A tyrosine on a helix near the start of the chain marks the site studied here on a transcriptional regulator from Comamonadaceae. Nearby lie other helical residues and a loop in which two glycines precede an arginine. The binder is a 114-residue nanobody, numbered sequentially along its chain rather than by an antibody convention. All structures and outcomes below are computed, and none comes from a measurement.

Target: MNTPHRAQPLDQVAYAIEIVGGAAALARSLNVTTQAVCFWRDGKRRLPESLGARIESATGGRVTRQSLWPDTWKEVWPELIPGTDKHPPALDQKAQAAIKNEVVEAAHA

Starting nanobody: QVQLQESGGGLVQAGGSLRLSCAASGSISSNNPMGWYRQAPGKQREFVAISQNGIINYAGSVKGRFTISRDNAKNTVYLQMNSLEPEDTAVYYCNVFKNRTLYWGQGTQVTVSA

This is the structural model for those sequences.
Amino acid sequence: MNTPHRAQPLDQVAYAIEIVGGAAALARSLNVTTQAVCFWRDGKRRLPESLGARIESATGGRVTRQSLWPDTWKEVWPELIPGTDKHPPALDQKAQAAIKNEVVEAAHA
Amino acid sequence: QVQLQESGGGLVQAGGSLRLSCAASGSISSNNPMGWYRQAPGKQREFVAISQNGIINYAGSVKGRFTISRDNAKNTVYLQMNSLEPEDTAVYYCNVFKNRTLYWGQGTQVTVSA
Repeated sequence: MNTPHRAQPLDQVAYAIEIVGGAAALARSLNVTTQAVCFWRDGKRRLPESLGARIESATGGRVTRQSLWPDTWKEVWPELIPGTDKHPPALDQKAQAAIKNEVVEAAHA
Repeated sequence: QVQLQESGGGLVQAGGSLRLSCAASGSISSNNPMGWYRQAPGKQREFVAISQNGIINYAGSVKGRFTISRDNAKNTVYLQMNSLEPEDTAVYYCNVFKNRTLYWGQGTQVTVSA
């Protein structure tokens, strides 16, 4: 049973859009269409977890993976739990995204 | 619908400290991001620090010197600024994001003399 009416917090995508200067600007940063950004903002399409670190980077850390997925981020990115910050520095976002996609696949069961 | 008032700016010598406060009117929860920005003369406004749900981030130029803190019961965010440098001279603004709108304060001047 889902208590919140949306797992993806619509306000966090809207906040990212405000930070970067518009839906088109965020879309360019993420190499996706503006339509996809608007669908995520409006809750018409689920935001893929693979974009989380890129949104975090595009907003200079003002929107975070934890704020985008408050209910599930610990399962997707256990390295972000306080006291467990041993992960590769810096990343290579493609390598981190591949790891996160594997975890996300298991969590979506 | 949200009004923000910064205070605590002033003149300080390099190496000194200041503490800024920003009080918000209206209903604000820890879910609403509150942050600090600054604008030096002739420059674009730039991000300084943010607090949302206990997650804190800083601009690289201030990390280690500035500390954001937040009193959710008072709807107030603070910026403790230590080891101030002349390049920190700017008008400092706070903001909050609520109901898909960014609300900004009027700003407070911080001047750091050499």

In the starting model, the nanobody's P33 (CDR1), I50 (CDR2) and F97 (CDR3) surround that tyrosine, target Y15. Its framework meets target R62, with Y37 making a hydrogen bond and F47 lying against the arginine. This design is the first running best. Every edit is to the nanobody.

## Variant 1

F97→L + R100→L ranks far worse than the running best. In CDR3, F97 lies against target A14, Y15 and E18, while R100 touches A14 and hydrogen-bonds to the backbone of target R41, despite their like charges. The variant has no reliable placement on the target. Leucine removes the charge clash but also the hydrogen-bonding group, and it covers less surface than phenylalanine; either loss could matter.

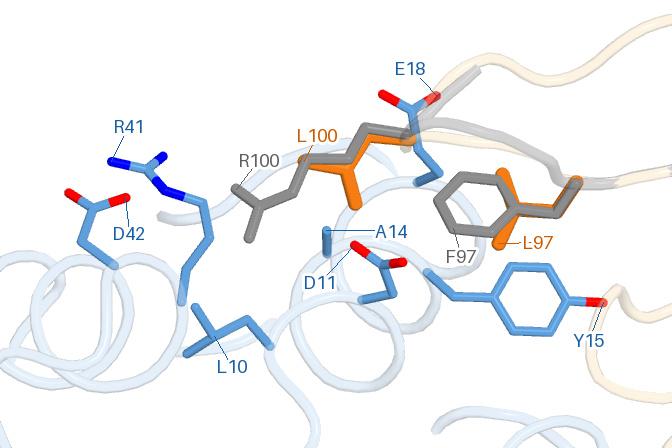
R100→L and F97→L near target A14, Y15 and R41, overlaid on the earlier pose, with old side chains gray, new ones orange and target residues blue. Dashes in these pictures mark polar contacts in a single prediction; the text follows the consensus of the predictions, so the two can differ.

## Variant 2

With Q52→I + L102→V, the modelled interface deteriorates sharply. Q52 in CDR2 only grazes target Q12, R62 and S67, and L102 in CDR3 rests on target E18. No convincing pose remains. Isoleucine cannot hydrogen-bond to those polar neighbours through its side chain, and valine may be too short to reach E18.

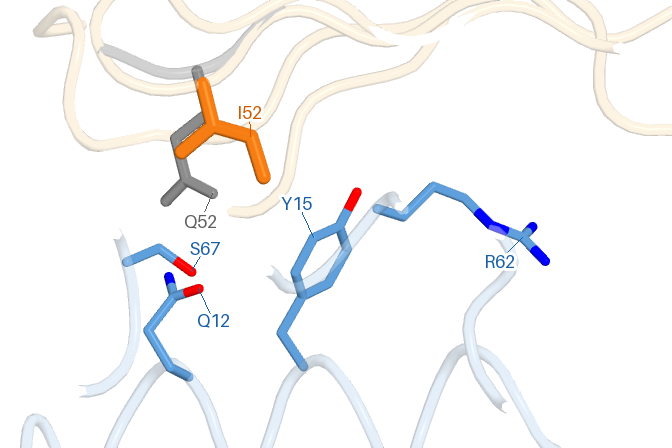
Q52→I among target Q12, R62 and S67, overlaid on the earlier pose.

## Variant 3

N57→T + F97→L is predicted to be very damaging. N57 in CDR2 sits against target G61 and hydrogen-bonds to its backbone, and the variant cannot be positioned with confidence. Threonine can still form such a bond, so suspicion falls on the leucine shared with variant 1, though it is not tested alone.

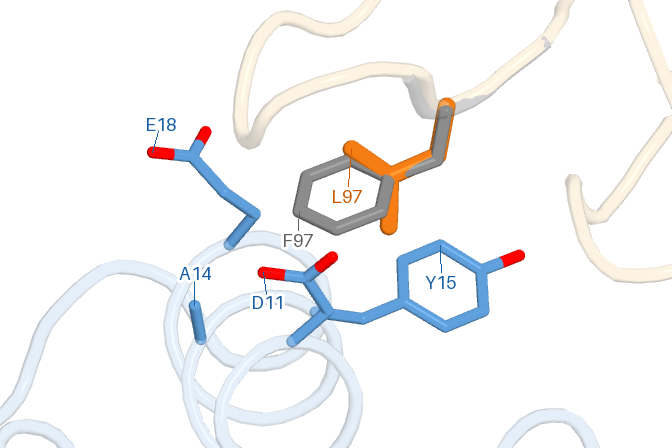
F97→L beside target A14, Y15 and E18, overlaid on the earlier pose.

## Variant 4

Q52→Y + N57→H + F97→N makes binding much less likely, by the model. Rings replace two polar CDR2 side chains facing the target loop, and a small amide replaces the phenyl group on Y15. The pose becomes uncertain, so crowding at the loop and lost packing on the helix are both possible causes.

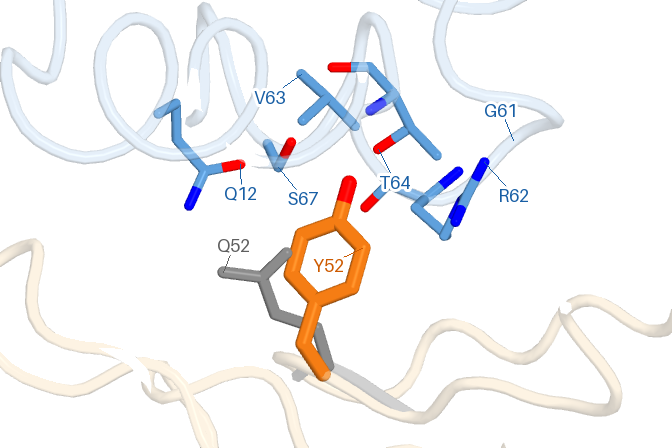
Q52→Y near target Q12, R62 and S67, overlaid on the earlier pose.

## Variant 5

I55→Q + N57→L + F97→W ranks far below the running best. I55 in CDR2 merely brushes target T64 and Q66, so it has little contact to lose. Leucine at 57 gives up side-chain hydrogen bonding to G61, and tryptophan may be too broad for the space beside Y15. No dependable complex emerges to separate these explanations.

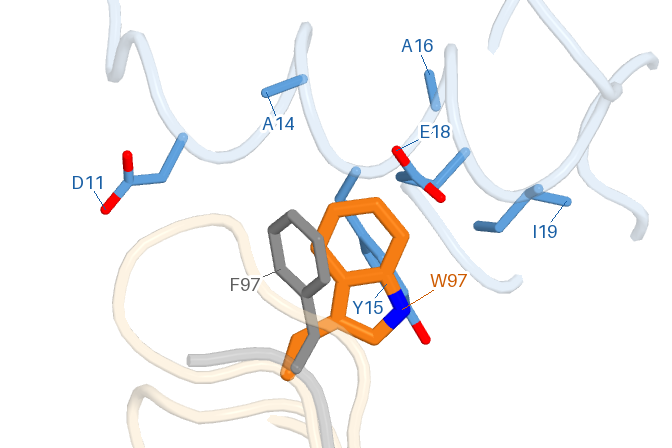
F97→W beside target A14, Y15 and E18, overlaid on the earlier pose.

## Variant 6

P33→A + I55→N + L102→R is predicted to be strongly harmful, and leaves the binding mode unresolved. Alanine removes the proline ring that meets target Y15 and may loosen CDR1. Arginine at 102 could in principle pair with target E18, but any such benefit fails to rescue this combination.

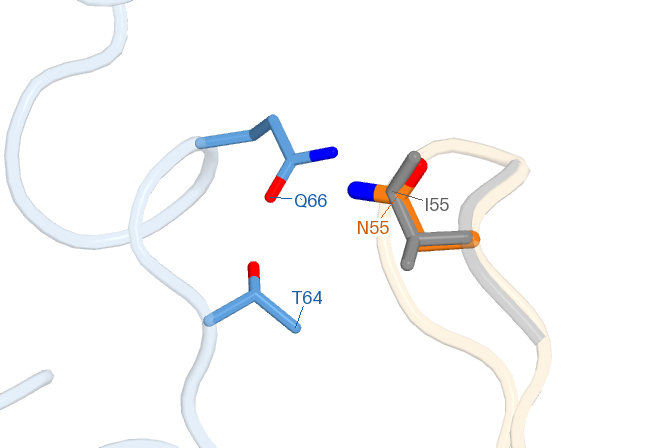
I55→N next to target T64 and Q66, overlaid on the earlier pose.

## Variant 7

The modelled interface deteriorates badly with I50→P + I55→L + F97→S. I50 spans target Y15 and R62, so two of the tyrosine's nonpolar partners change at once. Serine offers little packing surface, and proline may distort the strand leading into the CDR2 turn. The model settles on no trustworthy pose.

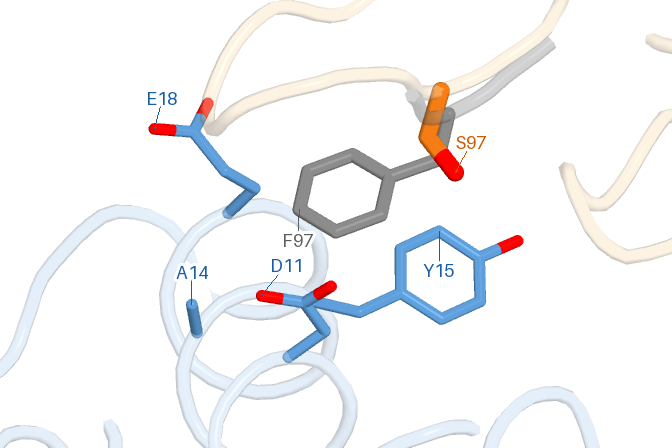
F97→S facing target A14, Y15 and E18, overlaid on the earlier pose.

## Variant 8

F97→D ranks far worse, and this single edit is enough to leave the complex without a credible pose. Aspartate puts a short, negatively charged group where the ring covered target A14, Y15 and E18. Lost nonpolar contact and repulsion from target E18 and D11 are the likely reasons.

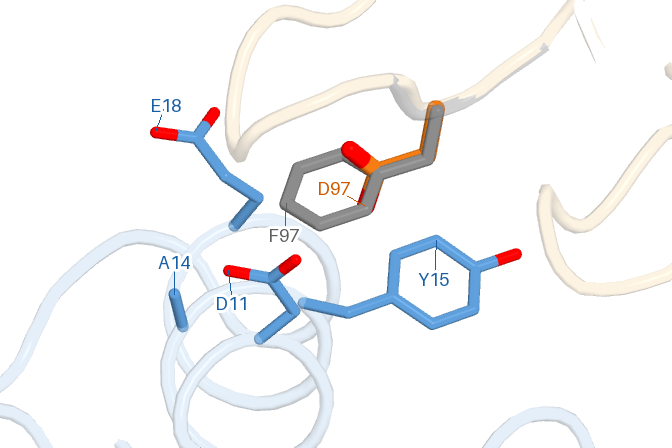
F97→D between target D11, Y15 and E18, overlaid on the earlier pose.

## Variant 9

F97→W + R100→H is much less likely to bind, by the model, which again finds no clear placement. Tryptophan keeps position 97 aromatic, so aromatic character does not by itself secure the interface. Histidine may also fall short of the target R41 backbone that the longer arginine reaches.

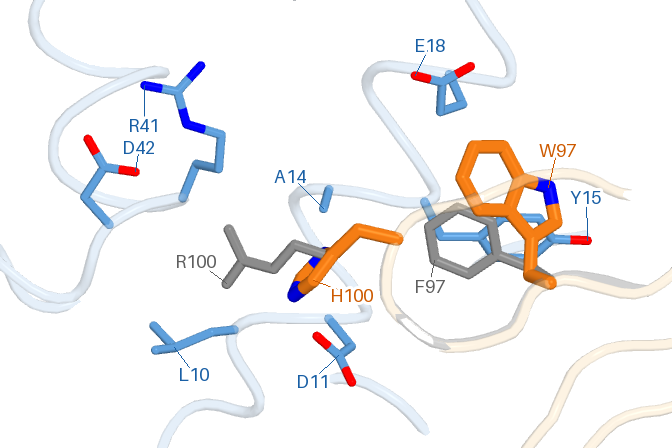
F97→W and R100→H near target A14, Y15 and R41, overlaid on the earlier pose.

## Variant 10

N57→F + F97→E is predicted to be severely damaging. Phenylalanine has no side-chain group to bond with the target G61 backbone, and glutamate brings another acid close to target E18. The resulting pose is unreliable, consistent with the effect of aspartate at 97.

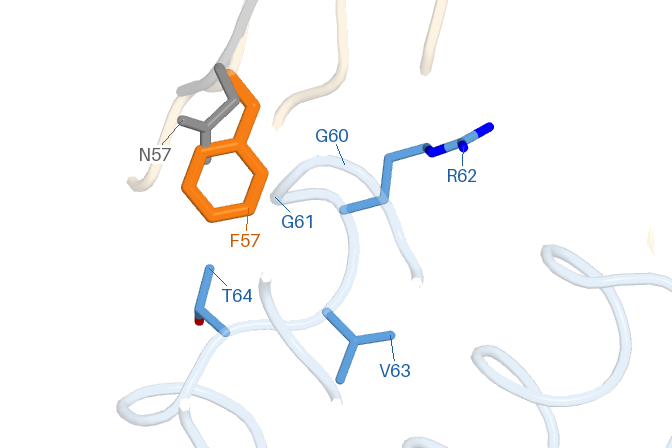
N57→F beside target G60, G61 and R62, overlaid on the earlier pose.

## Variant 11

I50→V + N57→T ranks better and becomes the running best. The smaller V50 keeps its contact with target R62 but leaves Y15, while T57 preserves both the packing on G61 and the hydrogen bond to its backbone. The nanobody shifts on the target, perhaps into an easier fit, although the contacts show no obvious gain at either position. Threonine is evidently acceptable here, which strengthens the case against leucine at 97 in variant 3.

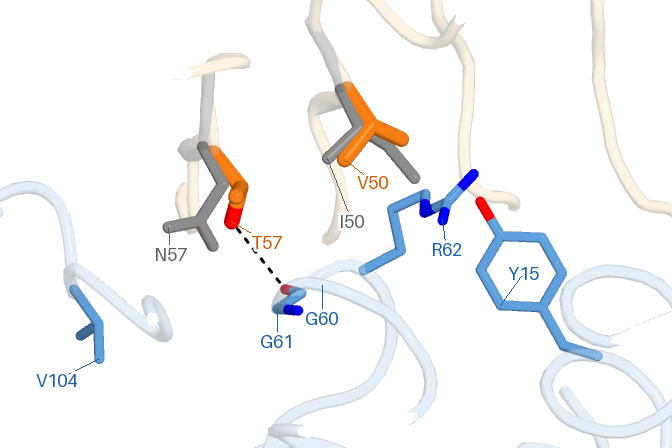
N57→T and I50→V near target Y15, G61 and R62, with the old binder overlaid on the new pose.

## Variant 12

With P33→V + G54→A, the modelled interface deteriorates greatly. V33 still meets target Y15, and position 54 in CDR2 has no lasting target contact before or after. The pose moves, and the nanobody's Q52 and I55 even gain packing on target Q12 and Q66, respectively. The contacts do not explain the decline; replacing a proline and a glycine may disturb the loop shapes.

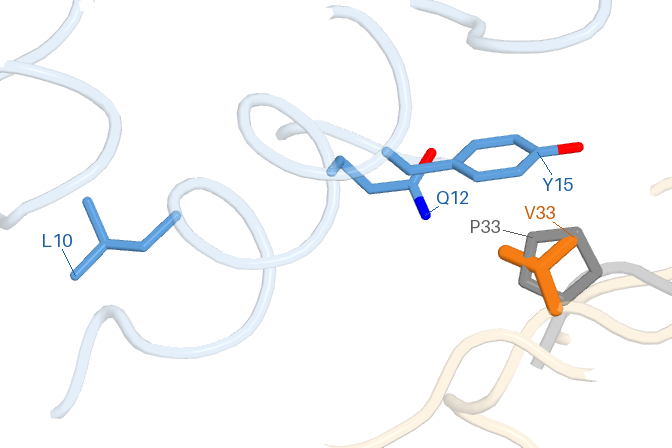
P33→V beside target Q12 and Y15.

## Variant 13

Q52→N is predicted to be helpful and is carried forward. In the running best, Q52 hydrogen-bonds to target Q12. Asparagine, one methylene shorter, keeps that bond and adds another to the backbone of target R62, while the nanobody's I55 comes to rest on target Q66. The gain belongs to this one edit, probably because the shorter amide is well placed to link helix and loop.

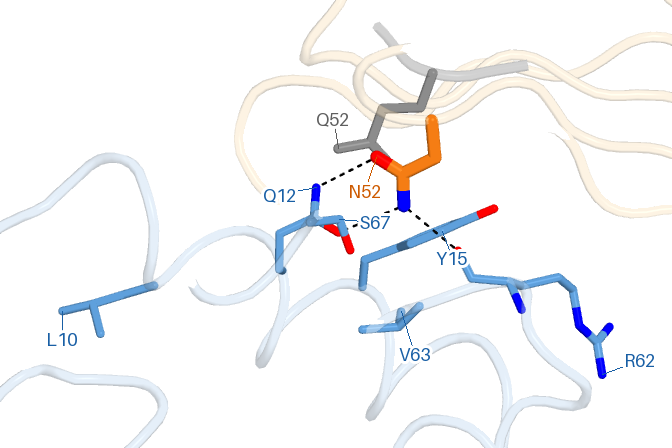
Q52→N between target Q12 and R62.

## Variant 14

N31→A is predicted to be harmless, ranking about level, and the running best is unchanged. This CDR1 position only skims target Q12 with either residue. Its side chain seems to contribute little in this pose.

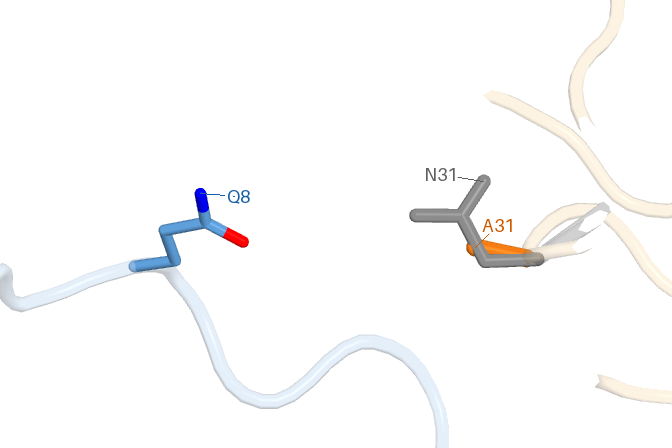
N31→A with target Q8.

## Variant 15

V50→I + N52→Q + I55→V ranks far worse. I50 regains target Y15, V55 stays on Q66, and the nanobody's R100 picks up target L10. Q52 keeps the bond to Q12 and touches S67, but loses the bond to the R62 backbone. That loss fits variant 13 and suggests that added packing does not replace a well-placed hydrogen bond, though the other edits may share responsibility.

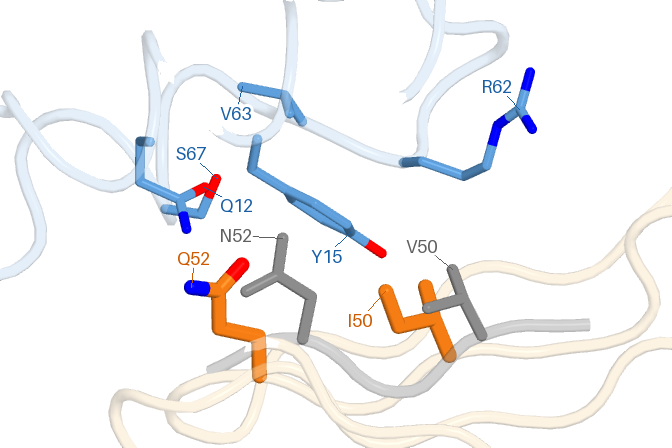
N52→Q and V50→I near target Q12, Y15, R62 and S67.

## Variant 16

I55→W is predicted to be tolerated, with no clear change in rank, and is not kept. Tryptophan retains the contact with target Q66 and extends to target W73 as the pose shifts. This edge of the interface appears to have room for a large ring without rewarding it.

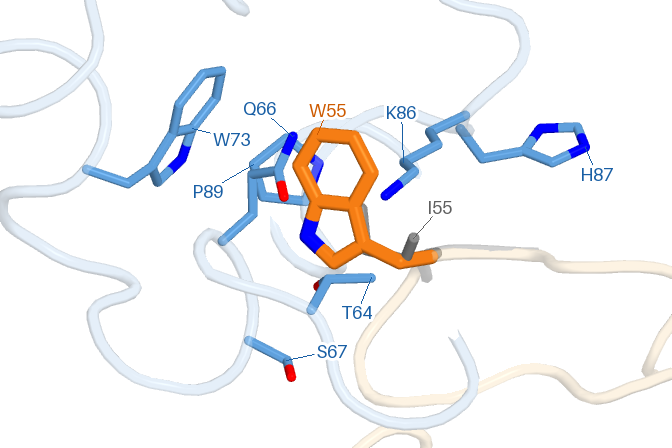
I55→W near target Q66 and W73, with the old binder overlaid on the new pose.

## Variant 17

P33→K + T57→P + F97→I is far less likely to bind, by the model, and yields no well-defined complex. Lysine and the β-branched isoleucine change the shape of two partners of target Y15. Proline at 57 has neither a hydroxyl nor a backbone NH to offer target G61. Any of these could be responsible.

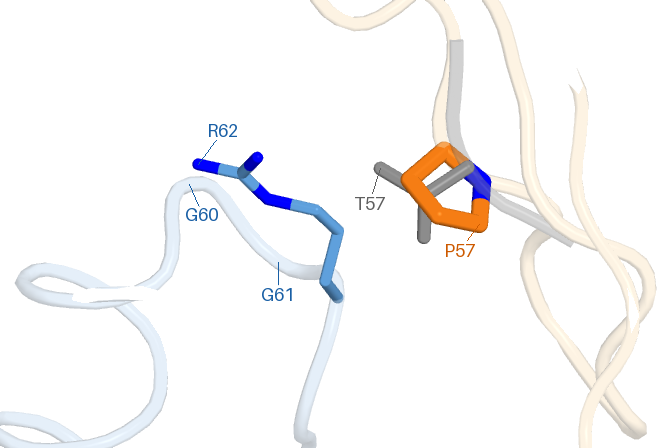
T57→P against target G60, G61 and R62, overlaid on the earlier pose.

## Variant 18

The modelled interface improves with N53→S + T57→N + F97→M, giving a new running best. S53 in CDR2 keeps the contact with target S67, and the restored N57 bonds to the backbone of G60 instead of G61. M97 covers target D11, A14 and Y15, giving up E18.

Elsewhere, the nanobody's N31 backbone bonds to target Q12, N32 bonds to D11, V50 reaches Y15, and R100 no longer sits close to the charge of R41. Flexible, unbranched methionine may let the loops settle against the helix in a way other replacements do not, but no edit here can be credited alone.

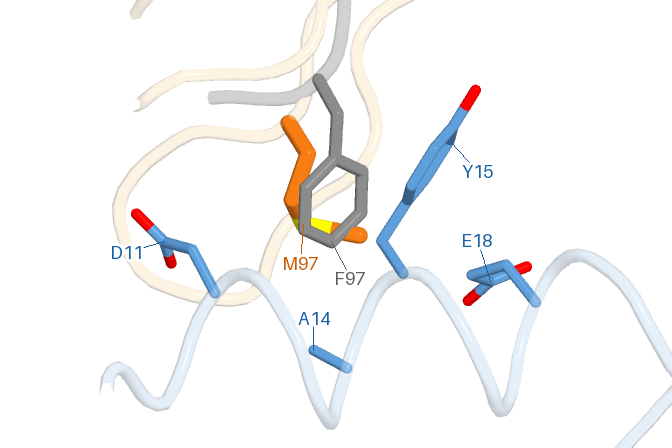
F97→M with target D11, A14, Y15 and E18.

## Variant 19

V50→F + N57→Y + R100→Y is predicted to be highly damaging, with no secure pose. In the running best, R100 lies against target L10 and A14, bonds through its own backbone to D11, bonds to the R41 backbone and forms a salt bridge with D42. Tyrosine cannot supply that positive charge. The other new rings may crowd the space between target Y15 and R62 and the approach to G60.

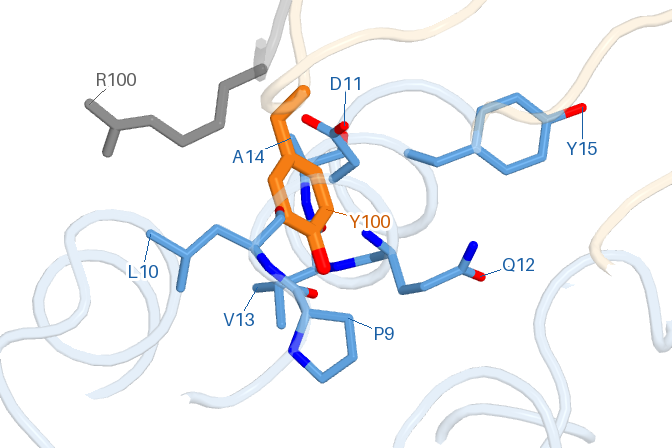
R100→Y near target L10, D11 and A14, overlaid on the earlier pose.

## The resulting design

Variant 18 is the best overall. It ranks far better than the start and has a confidently predicted interface. Its net edits are I50→V + Q52→N + N53→S + F97→M, with position 57 back at asparagine.

Final nanobody: QVQLQESGGGLVQAGGSLRLSCAASGSISSNNPMGWYRQAPGKQREFVAVSNSGIINYAGSVKGRFTISRDNAKNTVYLQMNSLEPEDTAVYYCNVMKNRTLYWGQGTQVTVSA

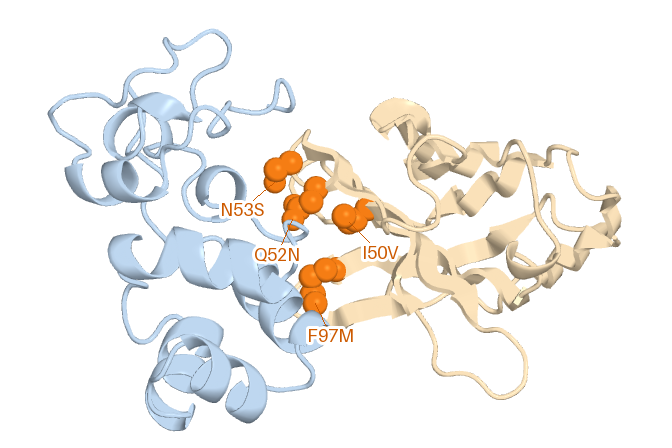
The whole final complex, with the target pale blue, the binder pale orange and side chains that differ from the start as orange spheres.

## What the predictions favor

The predictions favor a close-fitting nonpolar surround for target Y15, supplied by the nanobody's P33, V50, M97 and L102. Position 97 accepts phenylalanine or methionine. Aspartate is harmful there on its own, and every other replacement appears only in much poorer combinations.

At the target loop, the models favor small polar side chains that reach the backbone: asparagine at 52, linking Q12 and R62, and asparagine or threonine at 57, facing G60 or G61. Framework Y37 and F47 hold R62, though neither is varied. Target D11 takes hydrogen bonds from the nanobody's N32 and the backbones of N99 and R100, and the long, positive R100 side chain suits target D42.

Positions 31 and 55 allow some freedom, with no predicted gain from alanine and tryptophan, respectively. The predictions argue against an acid at 97 and, on the weaker evidence of combined edits, against rings at 50, 52 or 57, replacing R100, or changing P33 and G54.